Review of a minibinder against an SRPBCC domain-containing protein

The binder covered a surface made of one helical stretch of the target and the loops and strands beside it, with aromatic and other nonpolar side chains bordered by polar and charged ones. The target was an SRPBCC domain-containing protein from Verrucomicrobiota, possibly a single domain of it. All structures and outcomes here were computed, not measured.

Target sequence: MTTCRNCKRSPANPPGGNPVPPEQPSGEIATARRLPWPREQVWGALAAPTALAEWWGPAGFTNEFHAFEFRPGGTWRFTMRAADGATYAMDHRFLEVVAPERLVIRHLQPGHDFTLTITLGVAGAGTLLGWSLLFDDPSEAARVRAFVAPANEQNLDRLAAHLAKQVPPPL

Starting binder, 70 residues: SELSPEERREMYQEQLERLQRYKSVLERFLRELEDEGGSSDIDNEMAHMIRHMLKAIDRQIREIERKLQQ

Computed backbone of the complex, before any changes:
């Protein structure tokens, strides 16, 4: 029996659940999440401004949208608010909007510009969500990874919690 | 499909471990920002956001711990 000459070794010790991706490109901070809802339901939470305002951001923050033009080239401007009332202005553009599978968002902030790509793939009856932040400056990505990576995970936890509340009650 | 009691407990344990990892990583980074003197406006904003995230994570940890006691 001939062993496969082109087989790459399995990724070292992938844990169950969320395997670490292969080496990421310079400037990228990425994660993935398996969600039990079909892509169309997940897409609804991205496309509806009231839904998006509810779950967007790291844990402990609320949102007030000022512009939400959900189309390629559209503006998305909003204020994030911390529990103590401090505010953070966010200036985004939608670059790609391809229902129900792909959303590309540009974050504009000098020194911290990035492009967020959200993909929704079919995974059984559910969705495999990809979440990739690509910073313009790879050294900034490396510097802030310890903040941004947990923030992304919490943002996805909030998305999952939002979707769980949308399950209709029995009649 | 509904989760069994054991499956639900395992789900909460995994969530707790994730929250504890986020907390540990964020606390370390916050110390680094504060030790470097927090000289930039952006670093000060990150430190402020991290402190709020940590408060929220602590509440989430306590909630999960309560659920694990049921």

Two binder helices formed the starting interface. On the first, Tyr22, Val25, Leu26 and Phe29 lay along the target helix from Ala146 to Gln154. On the second, Met46, Met49, Ile50 and Met53 gathered around target Phe147, while Asp43 formed a salt bridge with target Arg143. Each candidate made several swaps in the running best binder and was compared with it.

Candidate 1. With p.Phe29Tyr, p.Ile50Pro and p.Gln60Asp in place, the binder was predicted to bind far worse. Positions 29 and 50 still met target Phe147, and position 60 remained marginal, but the second helix lost contacts with target Tyr88 and His112 and its salt bridge to Arg143. Proline lacks the backbone NH that helices use for hydrogen bonding, so distortion was a plausible cause, though not an isolated one.

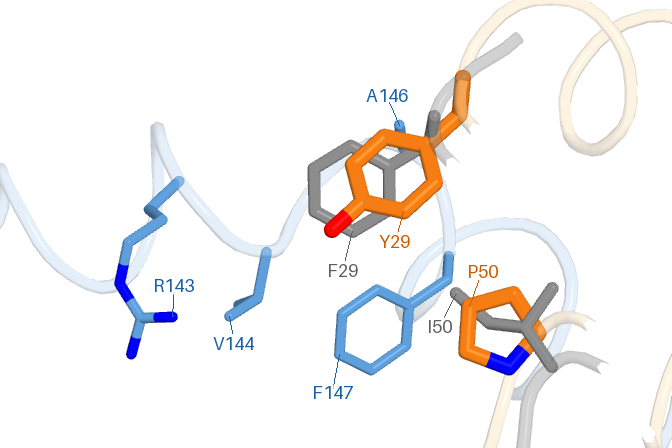
Binder swaps p.Phe29Tyr and p.Ile50Pro, with old side chains gray, new ones orange, and target Arg143, Val144, Ala146 and Phe147 blue. The close-ups each come from a single predicted structure, whose polar contacts are dashed; the discussion ignores those that don't recur across predictions.

Candidate 2. For p.Glu32Arg with p.Met49Phe, predicted affinity improved. On the second helix, Met49 had touched target Phe61, Tyr88 and Phe147. Phe49 kept these, reached target Pro58 and Met80, and added a backbone hydrogen bond with Tyr88, suggesting that the ring filled this nonpolar patch more fully. Binder Arg32 only grazed target Arg143, and binder His48 lost its hydrogen bonds. Both swaps were carried forward, their contributions unseparated.

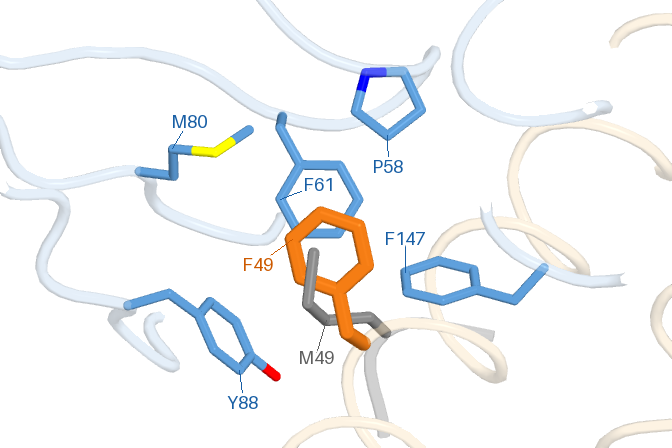
Binder swap p.Met49Phe beside target Pro58, Phe61, Met80, Tyr88 and Phe147.

Candidate 3. For this binder, p.Val25Met, p.Leu26Asp and p.Leu33Met, all on the first helix, were predicted to hinder binding. Leu26 had rested on target Phe147 and Pro150, whereas Asp26 kept only Phe147. Position 25 moved from target Ala146 to Pro150, and position 33 lost a faint contact. Stripping water from a carboxylate to set it against a nonpolar ring probably carried a cost.

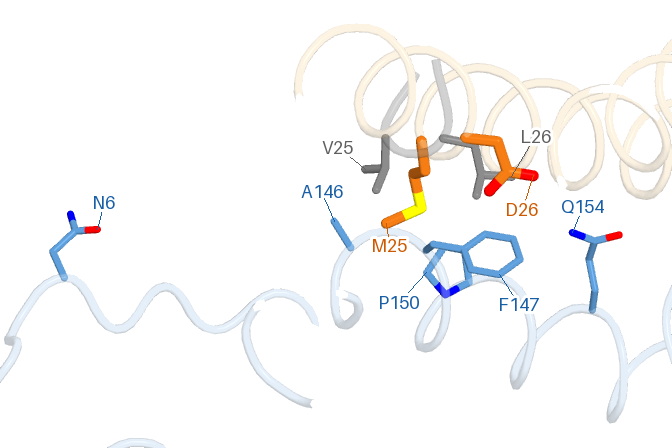
Binder swaps p.Leu26Asp and p.Val25Met near target Ala146, Phe147, Pro150 and Gln154.

Candidate 4. The computed effect of p.Arg18His, p.Phe29Glu and p.Asp43Gln on binding was strongly negative. The binder could no longer be placed reliably, leaving only the old contacts as clues. Phe29 had covered target Val144, Ala146 and Phe147, Asp43 had paired with target Arg143, and Arg18 had brushed target Asp157. Losing both nonpolar cover and a salt bridge could explain the drop.

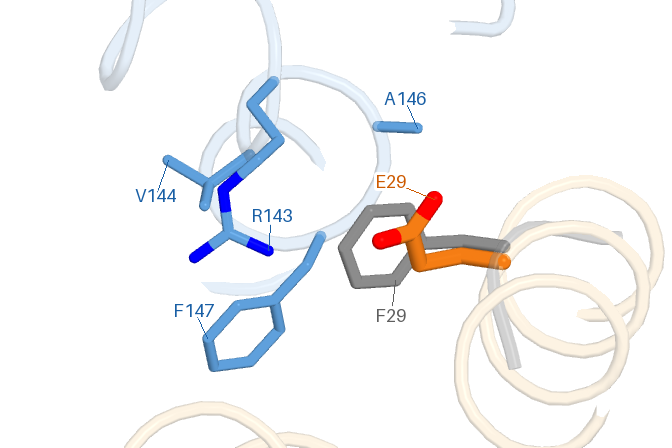
Binder swap p.Phe29Glu, laid onto the earlier pose, with target Arg143, Val144, Ala146 and Phe147.

Candidate 5. Following p.Leu26Phe, p.His52Asn and p.Glu65Arg, modelled binding was enhanced. Phe26 retained leucine's contacts and extended to target Ala151, plausibly giving a broader nonpolar fit. On the second helix, Asn52 preserved histidine's contacts with target Phe61 and Ala82 and its hydrogen bond to target Asp84, using a smaller side chain. Position 65 stayed clear of the interface. All three swaps entered the running best.

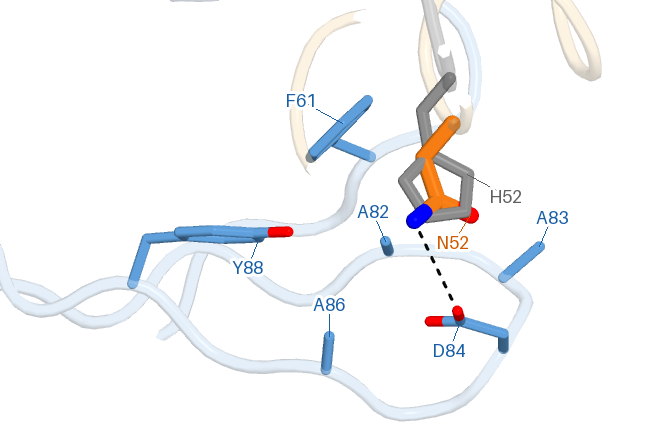
Binder swap p.His52Asn with target Phe61, Ala82, Asp84 and Tyr88.

Candidate 6. The prediction for p.Phe49Tyr with p.Met53Asp was severely impaired binding, with no dependable bound arrangement. Both original side chains had lain against target Pro58, Phe61 and Phe147. A hydroxyl and a charge probably suited this oily patch poorly, although either swap might have done most of the damage.

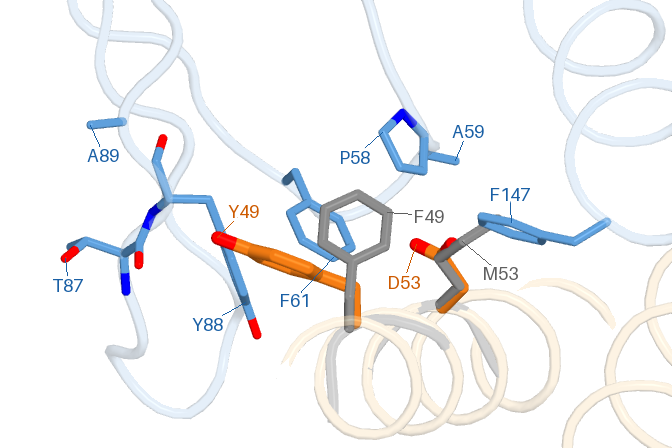
Binder swaps p.Phe49Tyr and p.Met53Asp, laid onto the earlier pose, with target Pro58, Phe61, Tyr88 and Phe147.

Candidate 7. Carrying p.Phe29Arg and p.Phe49Tyr, the binder was expected to bind far worse, and its position was again uncertain. The two phenylalanines had met target Phe147 from different helices, so added polarity may have weakened both sides of that contact. Tyr49 had once more arrived alongside a new charge, leaving its own effect unknown.

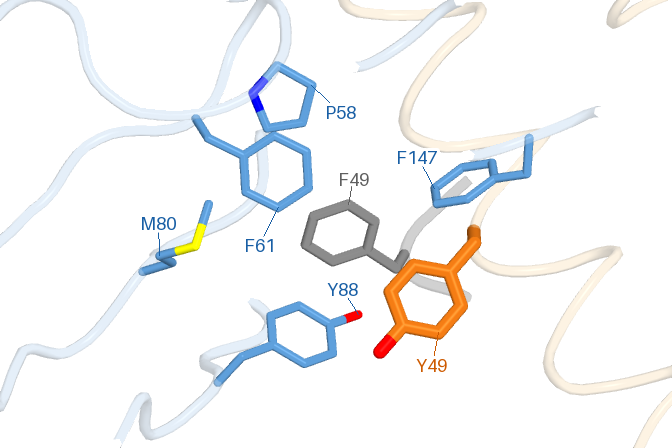
Binder swap p.Phe49Tyr with target Pro58, Phe61, Met80, Tyr88 and Phe147.

Candidate 8. With p.Val25Ala, p.Phe26Tyr and p.Ile42Ser, computed affinity improved. Tyr26 kept the ring's contacts with target Phe147, Pro150 and Ala151 and added a hydrogen bond to target Gln154. Ser42, on the second helix, hydrogen-bonded to target His112, whereas isoleucine had made only glancing contacts. Ala25 still reached target Pro150. The new hydroxyls may have helped because each found a polar partner, although binder Tyr22 and His48 each lost a hydrogen bond. All three swaps were kept.

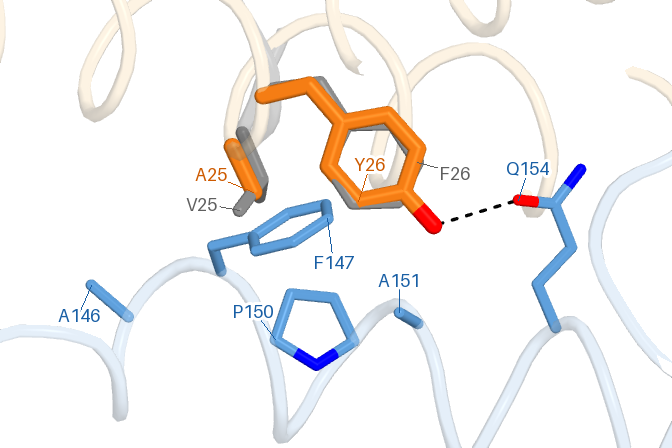
Binder swaps p.Phe26Tyr and p.Val25Ala with target Phe147, Pro150, Ala151 and Gln154.

Candidate 9. Together, p.Phe29Trp, p.Asp43Gln and p.Met46Ile were predicted to hinder binding greatly, and no trustworthy placement emerged. Phe29 and Met46 had shared target Val144, next to the salt bridge between Asp43 and target Arg143. Bulkier tryptophan or branched isoleucine may have fitted badly there, and neutral glutamine could not preserve the charge pair.

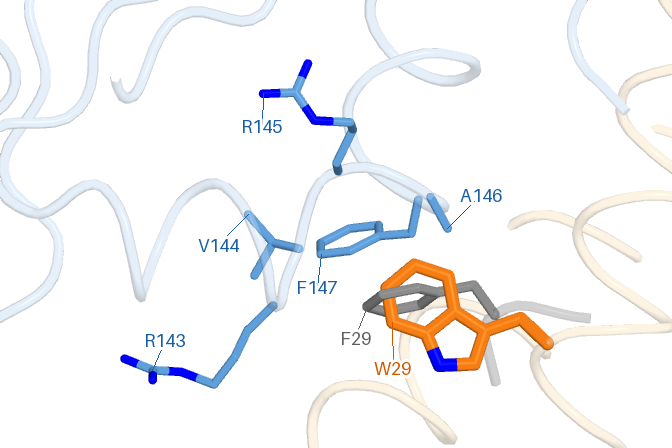
Binder swap p.Phe29Trp with target Arg143, Val144, Ala146 and Phe147.

Candidate 10. The modelled effect of p.Tyr22Arg, p.Ser42Glu and p.Phe49Met on binding was negative. Arg22 formed a salt bridge with target Asp157 but gave up tyrosine's packing against Glu153 and Asp157. Glu42 maintained the hydrogen bond to target His112, while Met49 lost target Pro58 and Phe147. The new charge pair apparently failed to offset the other changes, but the responsible position was unclear.

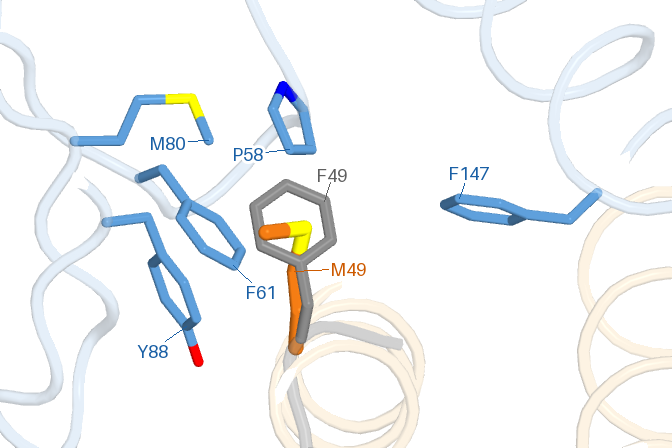
Binder swap p.Phe49Met with target Pro58, Phe61, Met80, Tyr88 and Phe147.

Candidate 11. After p.Tyr26Glu and p.Phe29Met, predicted binding was reduced. Glu26 held target Phe147 but lost Pro150, Ala151 and the hydrogen bond to Gln154, and Met29 no longer reached target Val144. Flexible chains seemed to cover the target helix less well than the two rings had.

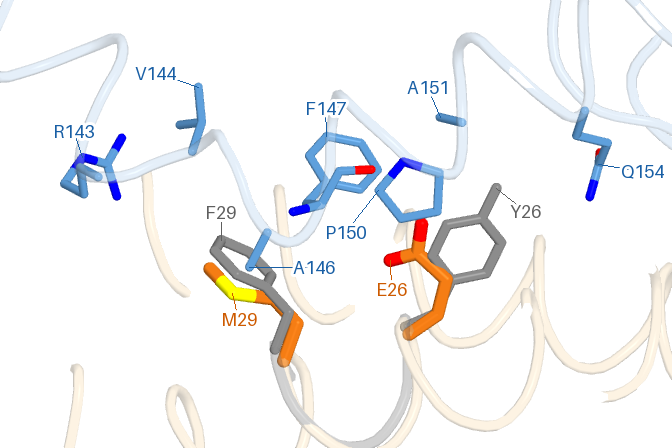
Binder swaps p.Tyr26Glu and p.Phe29Met with target Val144, Phe147, Pro150, Ala151 and Gln154.

Candidate 12. For p.Tyr22Ala, p.Tyr26Leu and p.Ile50Arg, the computation gave greatly impaired binding. The binder shifted, with position 22 leaving target Glu153, Gln154 and Asp157 for Phe147 and Pro150. Leu26 retained only target Phe147, which now also faced charged Arg50 instead of isoleucine. The loss of both tyrosines and this poorly matched charge were each plausible causes.

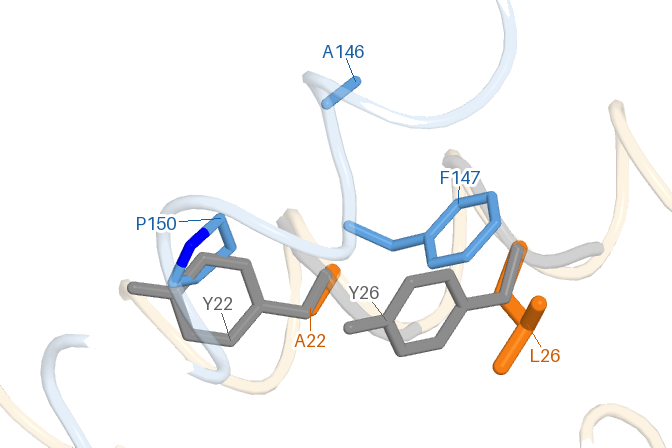
Binder swaps p.Tyr22Ala and p.Tyr26Leu, with the old binder laid onto the new pose, near target Ala146, Phe147 and Pro150.

Candidate 13. With p.Glu45Asp, p.Met53Ile and p.Lys55Asn in its second helix, the binder was predicted to bind about the same. Ile53 matched methionine's contacts with target Pro58, Phe61 and Phe147, suggesting that another nonpolar side chain could serve. Shorter Asp45 largely withdrew from target Tyr88, and position 55 had no lasting contact before or after. The running best was unchanged.

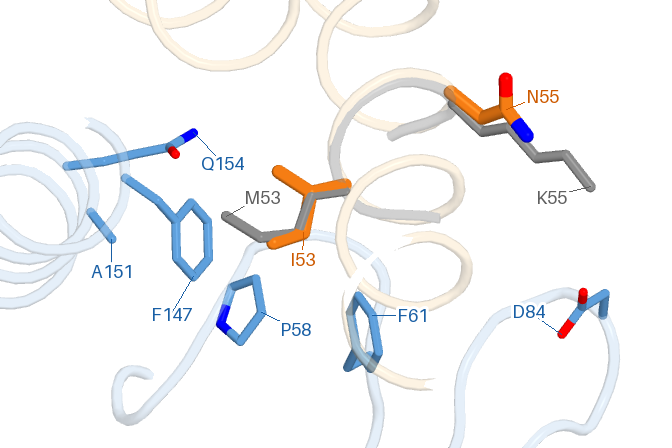
Binder swaps p.Met53Ile and p.Lys55Asn with target Pro58, Phe61, Asp84 and Phe147.

Candidate 14. For p.Glu45Asp, p.Phe49Met and p.Lys55Arg, expected affinity was essentially unaltered. Met49 again lost target Pro58 and Phe147, but it gained a backbone hydrogen bond with Tyr88, and binder Met46 picked up target Phe147, perhaps compensating. Asp45 and Arg55 only skimmed the target. This tolerance pointed toward positions 22 or 42 in candidate 10, and cautioned against crediting Phe49 alone in candidate 2. None of the swaps was kept.

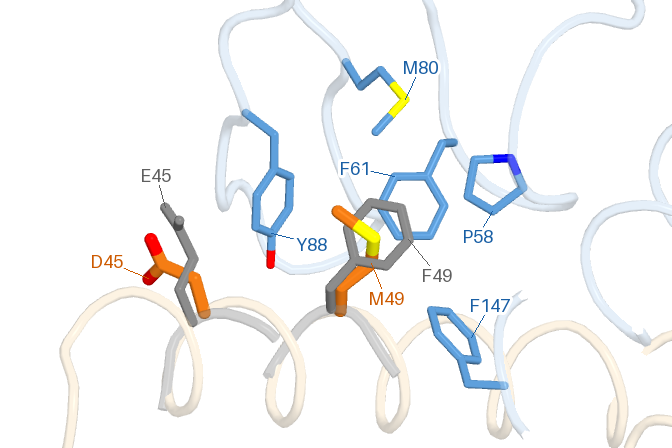
Binder swaps p.Phe49Met and p.Glu45Asp with target Pro58, Phe61, Met80, Tyr88 and Phe147.

Candidate 15. In this binder, p.Arg18Tyr, p.Phe49Val and p.Lys55Asn were predicted to be roughly neutral for binding. The pose shifted, and position 18 traded its salt bridge with target Asp157 for contact with target Arg9. Val49 kept target Pro58, Phe61 and Tyr88 but lost Met80 and Phe147. Binder Met46 again took up target Phe147, possibly making the smaller residue acceptable, while Asn55 stayed off the interface. The running best stood.

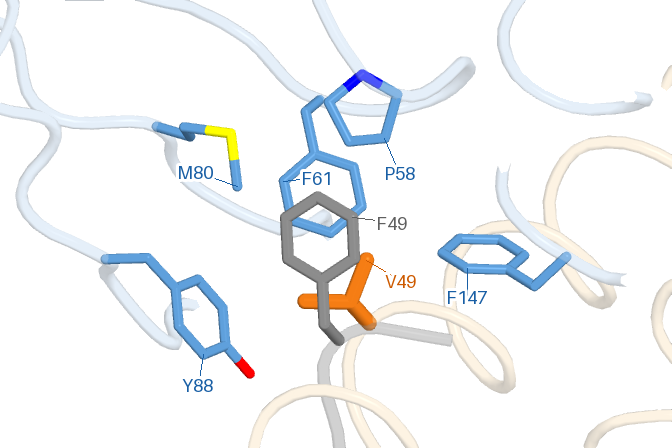
Binder swap p.Phe49Val with target Pro58, Phe61, Met80, Tyr88 and Phe147.

The best design overall was candidate 8, which had a confidently modelled interface and was predicted to bind far better than the start. Its accumulated swaps were p.Val25Ala, p.Leu26Tyr, p.Glu32Arg, p.Ile42Ser, p.Met49Phe, p.His52Asn and p.Glu65Arg.

Final sequence: SELSPEERREMYQEQLERLQRYKSAYERFLRRLEDEGGSSDSDNEMAHFIRNMLKAIDRQIREIRRKLQQ

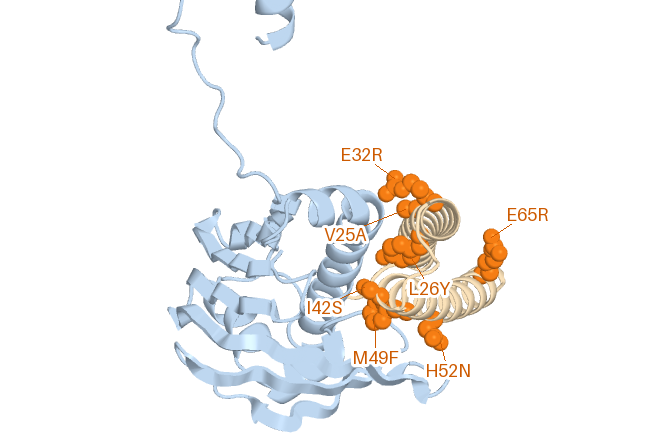
The whole final complex, with the target pale blue, the binder pale orange, and side chains that differ from the start as orange spheres.

Since swaps always came in groups, preferences at single positions remained inferences. The predictions favored nonpolar cover for target Phe147 and its neighbours from both binder helices. On the first, that meant phenylalanine at 29, whose every replacement appeared in a poorer candidate, and an aromatic ring at 26, preferably tyrosine reaching target Gln154. On the second, it meant methionine at 46, isoleucine at 50 and nonpolar residues at 49 and 53. Phenylalanine, methionine and valine each served at 49, as did methionine and isoleucine at 53.

Around that core, the favored design paired binder Arg18 and Tyr22 with target Asp157, binder Arg32 and Asp43 with target Arg143, binder Ser42 with target His112, and binder His48 and Asn52 with target Asp84. Alanine sufficed at binder position 25, and positions 45 and 55 appeared tolerant. The predictions disfavored combinations that put charge at 26, 29, 50 or 53, placed proline or Tyr49 in the second helix, or removed Tyr22 or Asp43. They favored keeping the centre nonpolar and placing polar groups where the target offered them a partner.